# Substitutions in a nanobody against acyl carrier protein

The target was acyl carrier protein from the Terrabacteria group.

Target sequence: MFEKVRTMLLEYVDVDPRTITPETEFLKDLKVTSYDILTMVGELEDEFGIHISDDELKDMLTVGDLAKYLSENV

Starting nanobody, numbered sequentially along the chain: QVQLQESGGGLVQAGGSLRLSCAAAGRSVSEFDMGWFRQAPGKEREFVGTMRAKGGRTYYADSVKGRFIISRDNAKNTVYLQMNSLKPEDTAVYYCAARDLSAKRKRLGDYWGQGTQVTVSS

The two are predicted to dock like this:
């Protein structure tokens, strides 16, 4: 799932993909906005037929957090 | 490719309500993730809420959750922001946005209106 999330992030930011690690923070390290995160989450929900609650989203600071969630719930 | 025009702003007393409209031309609002943003003087533009193109699920910033409601009228090609229990802190220029998910670079597929002023007096 990490590779999936990394590939999606490249649609929003122009960085070397190799600099993205599981510890990378969406807002702090990548300057991805809340609007970008919600767009990504909505596309993942549509693709996998899942629902990610607002409370679950608040706990997802890093790329690894989202990837772990997807691995456990997809 | 889509033109957006906000309306419905004005002066309102604290505790009051307003409904903002975002009328679209050129393409259907149902093709886009629709968003509302606001910018107070001297501050950065702040996310207010969004409505997904597919399914119409909404998300809101914590500062407005429970007070603001996004809705869509496809027949009028218009998205609304119902603002209730308004506070002086809600004073800002409100912008609507349309995000085209077919864009390879998502931020390059963003379209913005010109904004409408909302002023909440104490």
């Amino acid at each position: 799932m990490f590779e999936k999330v990394r590939t999606m992030l490249l649609e929003y930011v122009d960085v070397d993909p190799r600099t993205i690690t599981p510890e990378t923070e969406f807002l702090k390290d990548l300057k991805v906005t809340s609007y970008d995160i919600l767009t990504m989450v909505g596309e993942l929900e549509d693709e996998f037929g899942i629902h990610i609650s607002d409370d679950e989203l608040k706990d997802m600071l890093t790329v690894g957090d989202l990837a772990k969630y997807l691995s456990e719930n997809v | 490719q889509v033109q957006l025009q906000e309306s419905g702003g004005g002066l309102v007393q604290a505790g009051g309500s307003l409904r903002l409209s975002c009328a679209a031309a050129g393409r259907s609002v149902s093709e886009f993730d629709m968003g509302w943003f606001r910018q107070a003087p001297g501050k950065e533009r702040e996310f207010v809420g969004t409505m997904r193109a597919k399914g119409g699920r909404t998300y809101y910033a914590d500062s407005v959750k429970g007070r603001f409601i996004i809705s869509r009228d496809n027949a009028k090609n218009t998205v609304y922001l119902q603002m209730n229990s308004l506070k002086p802190e809600d004073t800002a220029v409100y912008y609507c946005a349309a995000r085209d998910l077919s864009a390879k670079r998502k931020r390059l597929g963003d379209y913005w209106g010109q904004g409408t002023q909302v002023t909440v007096s104490s």

All structures and binding outcomes here are computed predictions, not measurements.

Step 1. The binder received D to V at position 33 in CDR1 and Y to N at position 59 in CDR2. In the model, it appeared to bind better than the starting design. V33 kept a backbone hydrogen bond to target Y35 and added packing against that residue. N59 still touched target L38 but hydrogen-bonded to D54 instead of E45. Removing a charge beside an aromatic ring may have helped, though neither substitution was tested alone. Both were kept in the reference, the best design so far.

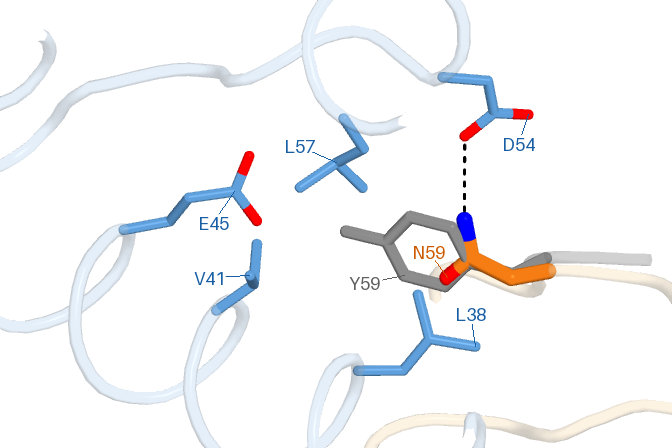
Y to N at position 59 near target L38, E45 and D54, with the old side chain gray, the new one orange and target residues blue. The close-ups each come from a single predicted structure, whose polar contacts are dashed; a bond that most other predictions lack is treated as absent in the text.

Step 2. The model suggested that V to G at position 33, with R to Y at position 107 in CDR3, left affinity far lower. Glycine has no side chain and hardly reached target Y35. Y107 lay against target E11, Y12 and V13, but gave up the arginine's salt bridge to D36 and its hydrogen bonds to the backbone of Y12 and K31. Either loss could have mattered, and the pair was dropped.

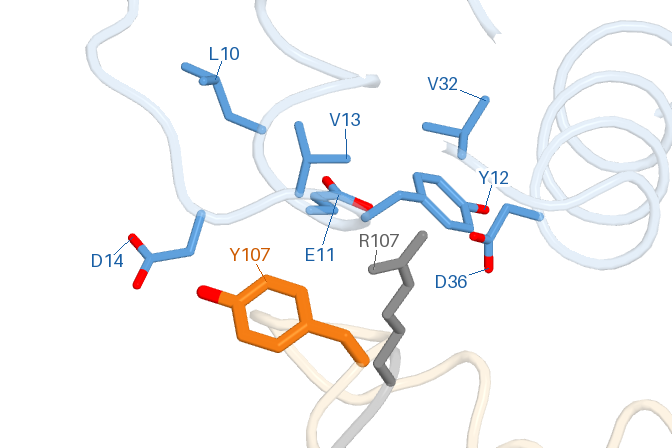
R to Y at position 107, with target E11, Y12, V13 and D36.

Step 3. Against the reference, T to S at position 50 in CDR2 was predicted to be worse. Threonine had touched both Y35 and L38 on the target, whereas serine reached only Y35. The two differ by one methyl group, which probably supplied the contact with the leucine. T50 stayed.

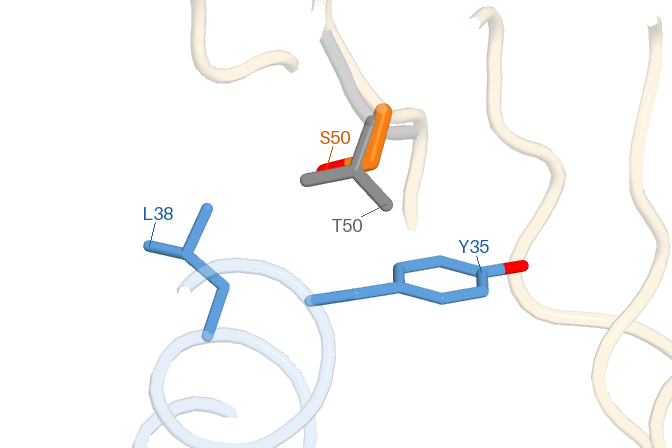
T to S at position 50, with target Y35 and L38.

Step 4. For V to A at position 33, predicted binding was weakened relative to the reference. Alanine preserved the backbone hydrogen bond to target Y35 but lost the packing, and binder A97 and R99 also lost contacts with that tyrosine. Valine's branched side chain seemed to fill space that alanine could not, and it was retained.

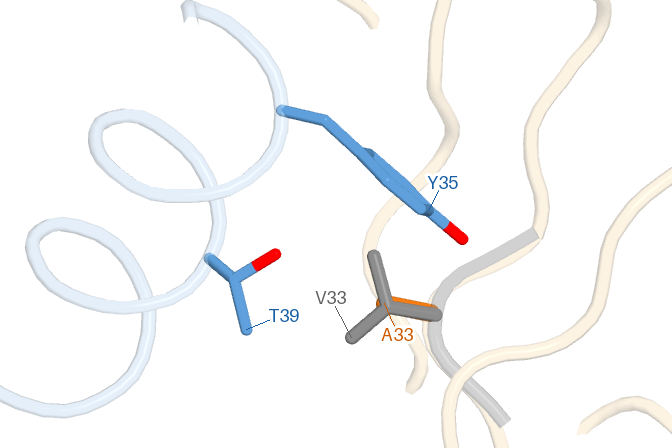
V to A at position 33, with target Y35 and T39.

Step 5. In the model, R to Y at position 57 in CDR2 appeared to make a better binder. Arginine had formed salt bridges with target E45 and D54 and hydrogen bonds with H51 and I52. Tyrosine instead rested against L38, D54, L57 and K58, with a backbone hydrogen bond to D54. The pose shifted, and binder V33 gained contact with target L38 while losing its hydrogen bond to Y35. Covering the leucines with a ring may have outweighed the lost charge pairs. This became the reference.

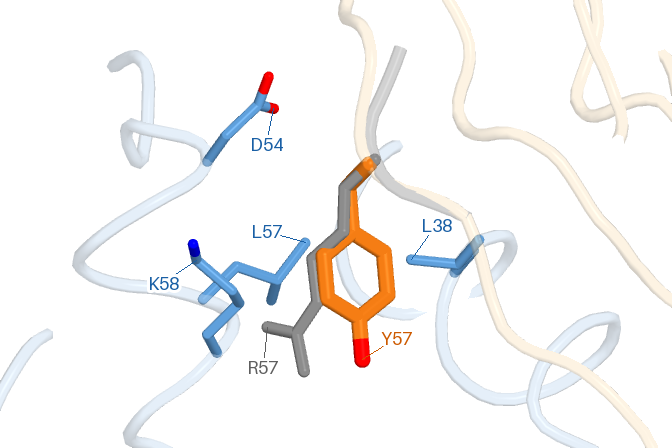
R to Y at position 57, with target L38, D54, L57 and K58 and the old binder laid onto the new pose.

Step 6. The model suggested that A to L at position 98 and R to M at position 99, both in CDR3, lowered affinity sharply. The variant could not be placed reliably on the target, so its contacts were unknown. In the reference, A98 only grazed target Y35, while R99 packed against Y35 and T39, hydrogen-bonded to both and formed a salt bridge with D36. Methionine cannot supply that charge, but the bulkier leucine could also have been responsible. Neither was kept.

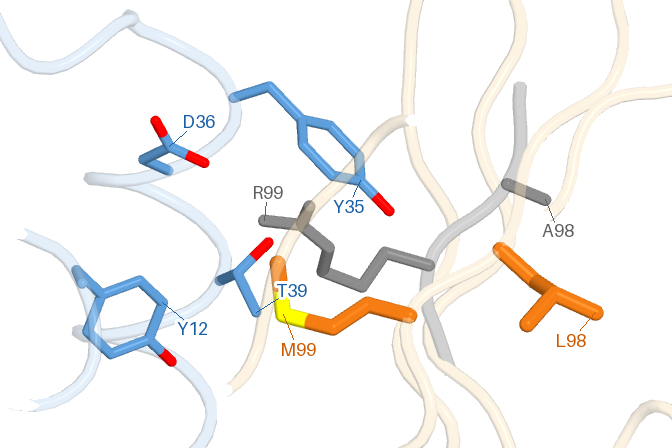
R to M at position 99 and A to L at position 98, with target Y35, D36 and T39.

Step 7. Compared with the reference, A to P at position 98 with D to I at position 110, also in CDR3, was predicted to bind less well. I110 packed against target Y35, which the aspartate had scarcely reached, and P98 remained marginal. The backbone hydrogen bond to Y35 passed from binder R99 to A97. Proline may have constrained the loop, but the contacts offered no clear explanation. The pair was discarded.

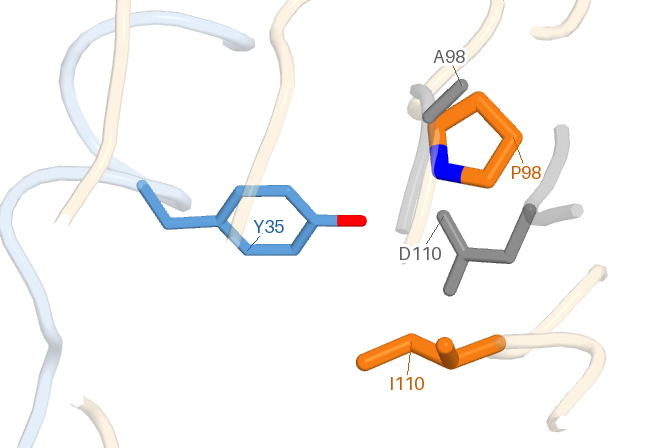
D to I at position 110 and A to P at position 98, with target Y35.

Step 8. For N to Y at position 59 with R to N at position 99, predicted binding was greatly weakened. Y59 touched target L27 and S34 but lacked the hydrogen bond that N59 had been making to S34. The short, neutral N99 still contacted target Y35 and T39, yet lost the D36 salt bridge and the T39 hydrogen bond. Packing apparently did not replace these polar contacts, though the two effects could not be separated. The reference stood.

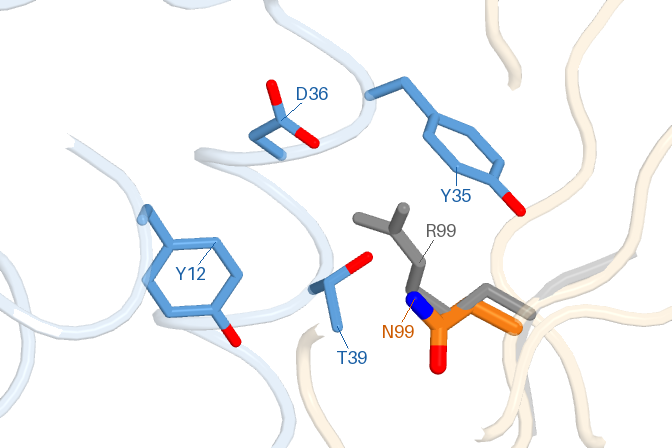
R to N at position 99, with target Y35, D36 and T39.

Step 9. In the model, V to Y at position 33 appeared to leave the binder much worse at binding. Valine had nestled against target Y35 and L38. Tyrosine packed against L38 and T39 and added hydrogen bonds, but the pose moved, taking binder F47 off target T33 and Y35, and binder T50 off S34. With alanine apparently too small and tyrosine too large, this site seemed to need a medium side chain. V33 remained.

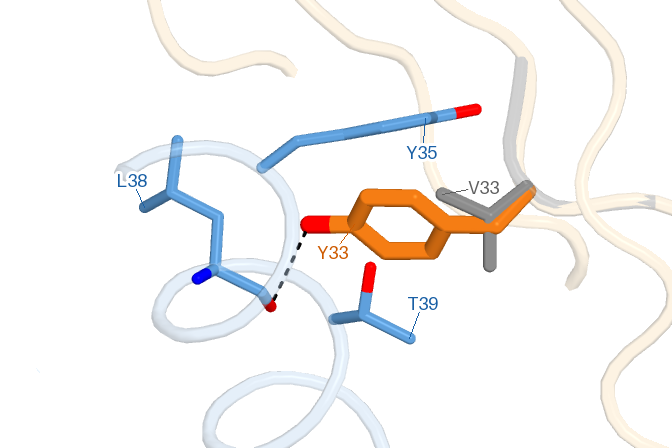
V to Y at position 33, with target Y35, L38 and T39 and the old binder laid onto the new pose.

Step 10. The model suggested that Y to R at position 57 with R to A at position 99 left affinity far below the reference. No dependable binding geometry emerged. The pair removed both the ring that had covered target L38 and L57 and the charge that had paired with D36. Since earlier designs had docked with R57, losing R99 plausibly added to the damage. Both substitutions were rejected.

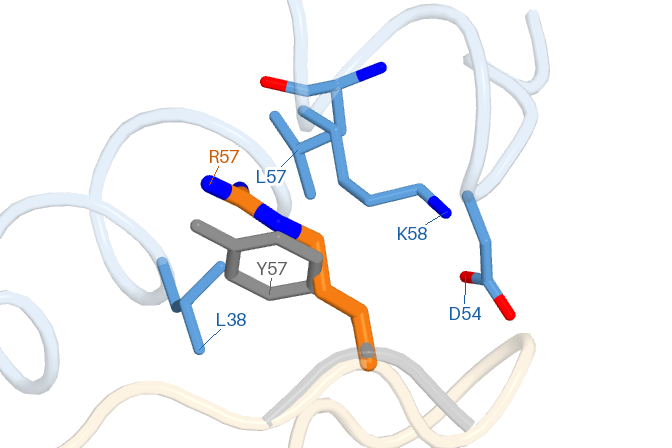
Y to R at position 57, with target L38, D54, L57 and K58 and the variant laid onto the earlier design's pose.

Step 11. Against the reference, G to S at position 35 in CDR1 was predicted to be far worse. Serine packed against target Y35, which glycine had only brushed, so the contacts alone did not explain the result. One possibility is that its hydroxyl was buried without a hydrogen-bonding partner. Serine was not carried forward.

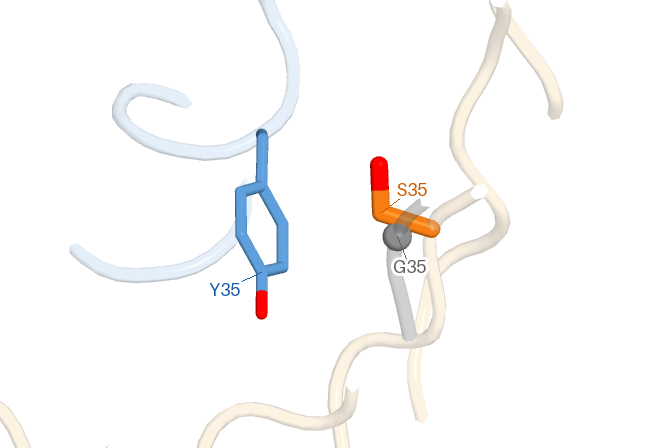
G to S at binder position 35, with target Y35.

Step 12. For R to H at position 99, predicted binding was weakened. Histidine kept the backbone hydrogen bond to target Y35, still touched T39 and found a hydrogen bond to E43. It lost the D36 salt bridge, the T39 hydrogen bond and the packing against Y35. This single substitution supported the inference that arginine's reach and charge mattered here, and R99 stayed.

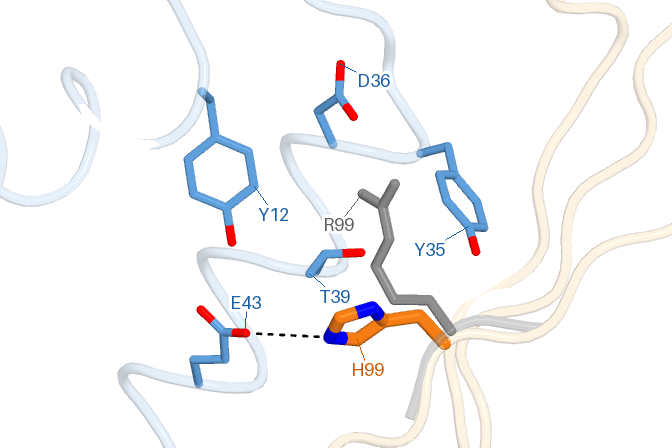
R to H at position 99, with target Y35, D36, T39 and E43.

Step 13. In the model, G to N at position 56 in CDR2 appeared to improve binding. Both residues made the same backbone hydrogen bond to target D54, so no new contact accounted for the gain. Asparagine tolerates many of the turn conformations that glycine adopts while being less flexible, and it may have steadied the loop. N56 joined the reference.

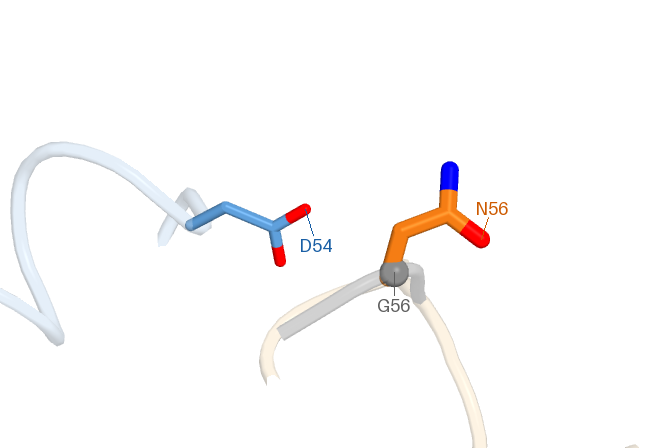
G to N at position 56, with target D54.

Step 14. The model suggested that G to A at position 35 with L to F at position 101 in CDR3 raised affinity. A35 packed against target Y35, as serine had, but without a hydroxyl to satisfy. Leucine had touched only target G42, whereas F101 spread across T39, G42, E43 and D46, probably using the room that a glycine leaves on a helix surface. Binder K106 also gained a hydrogen bond to target Y12 and a salt bridge to E43. Neither substitution could be credited alone, and both were kept.

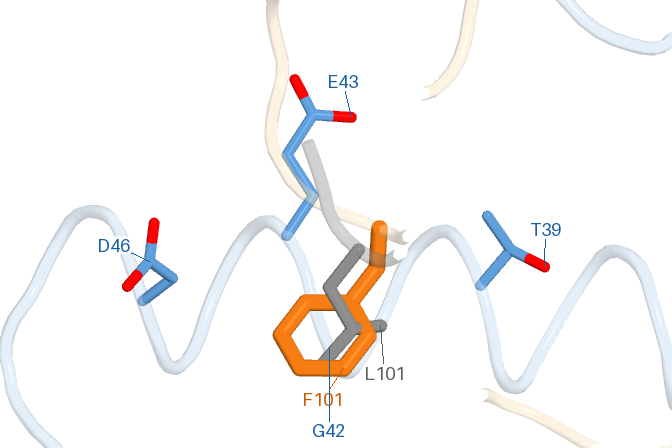
L to F at position 101, with target T39, G42, E43 and D46.

Step 15. Compared with the reference, R to K at position 52 in CDR2 was predicted to be worse. Lysine preserved the packing against target L38 and L57, the hydrogen bond to the I52 backbone and the E45 salt bridge, but lost the bridge to D54. Binder K106 also lost its hydrogen bond to target Y12. Arginine's broad guanidinium group can engage two carboxylates more readily than lysine's single amine, which likely explained the difference. R52 was retained.

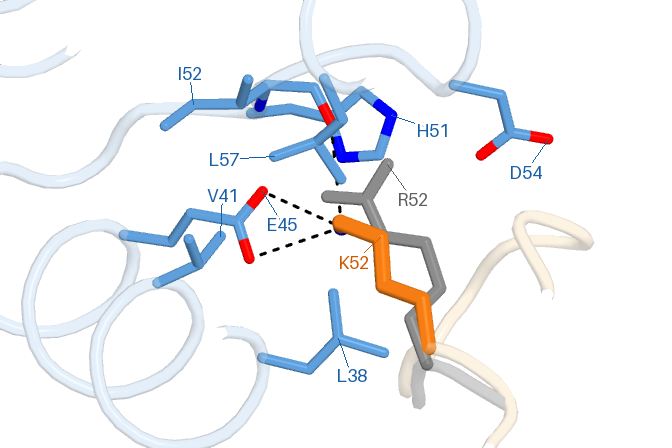
R to K at position 52, with target L38, E45, I52, D54 and L57.

Step 16. For R to S at position 52 with A to V at position 103 in CDR3, predicted binding was much weaker. S52 touched only target L38, losing both salt bridges, the I52 hydrogen bond and the L57 contact. V103, like the alanine before it, merely skimmed the target near E43. Given the lysine result, losing R52 was the likelier cause, though it was not isolated here. The pair was dropped.

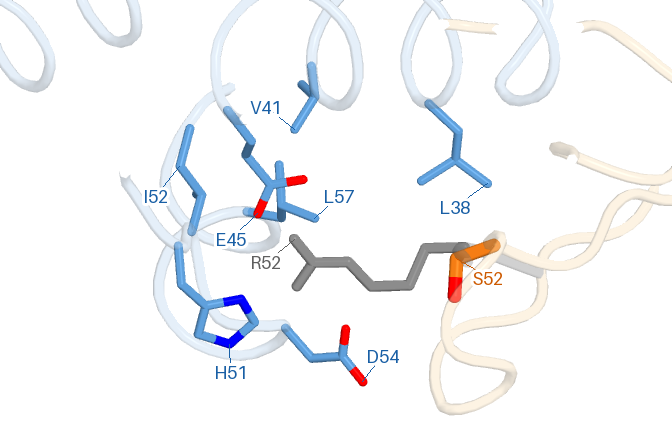
R to S at position 52, with target L38, E45, I52, D54 and L57.

The best design overall came from step 14 and carried V33, A35, N56, Y57, N59 and F101. It had a confidently modelled interface and was predicted to bind far better than the starting nanobody.

Final sequence: QVQLQESGGGLVQAGGSLRLSCAAAGRSVSEFVMAWFRQAPGKEREFVGTMRAKGNYTNYADSVKGRFIISRDNAKNTVYLQMNSLKPEDTAVYYCAARDFSAKRKRLGDYWGQGTQVTVSS

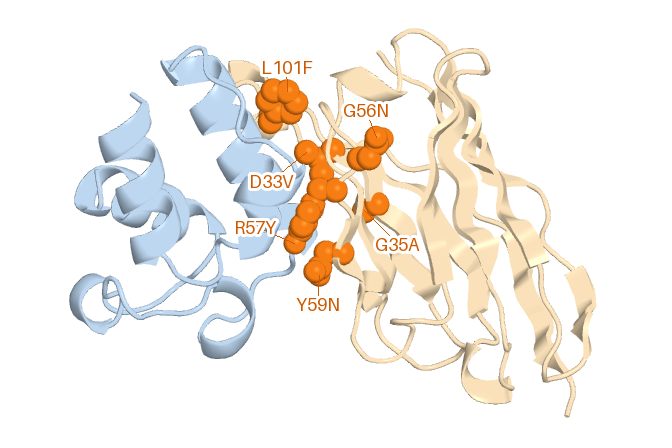
The whole final complex, with the target pale blue, the binder pale orange and side chains that differ from the start as orange spheres.

For this target, the predictions favored close, largely nonpolar packing around its Y35 and L38. The binder supplied this with a medium branched residue at 33, threonine's methyl at 50, a small alanine at 35 and the framework rings F37 and F47. Aromatic side chains were favored at binder position 57, over target L38 and L57, and at 101, over target G42, although F101 and A35 were only tested together. Asparagine was favored at 56 and, less certainly, at 59, where it hydrogen-bonded to target S34.

The predictions also favored two binder arginines facing the target's acidic residues: R52 between E45 and D54, and R99 against D36. Binder K106 and R107 added salt bridges to target E11. The changes to avoid were replacing R52 or R99, even with lysine at 52 or histidine at 99, shrinking or greatly enlarging V33, and putting serine at 35 or 50. Bulk or proline at 98 was also suspect, though only seen in paired substitutions.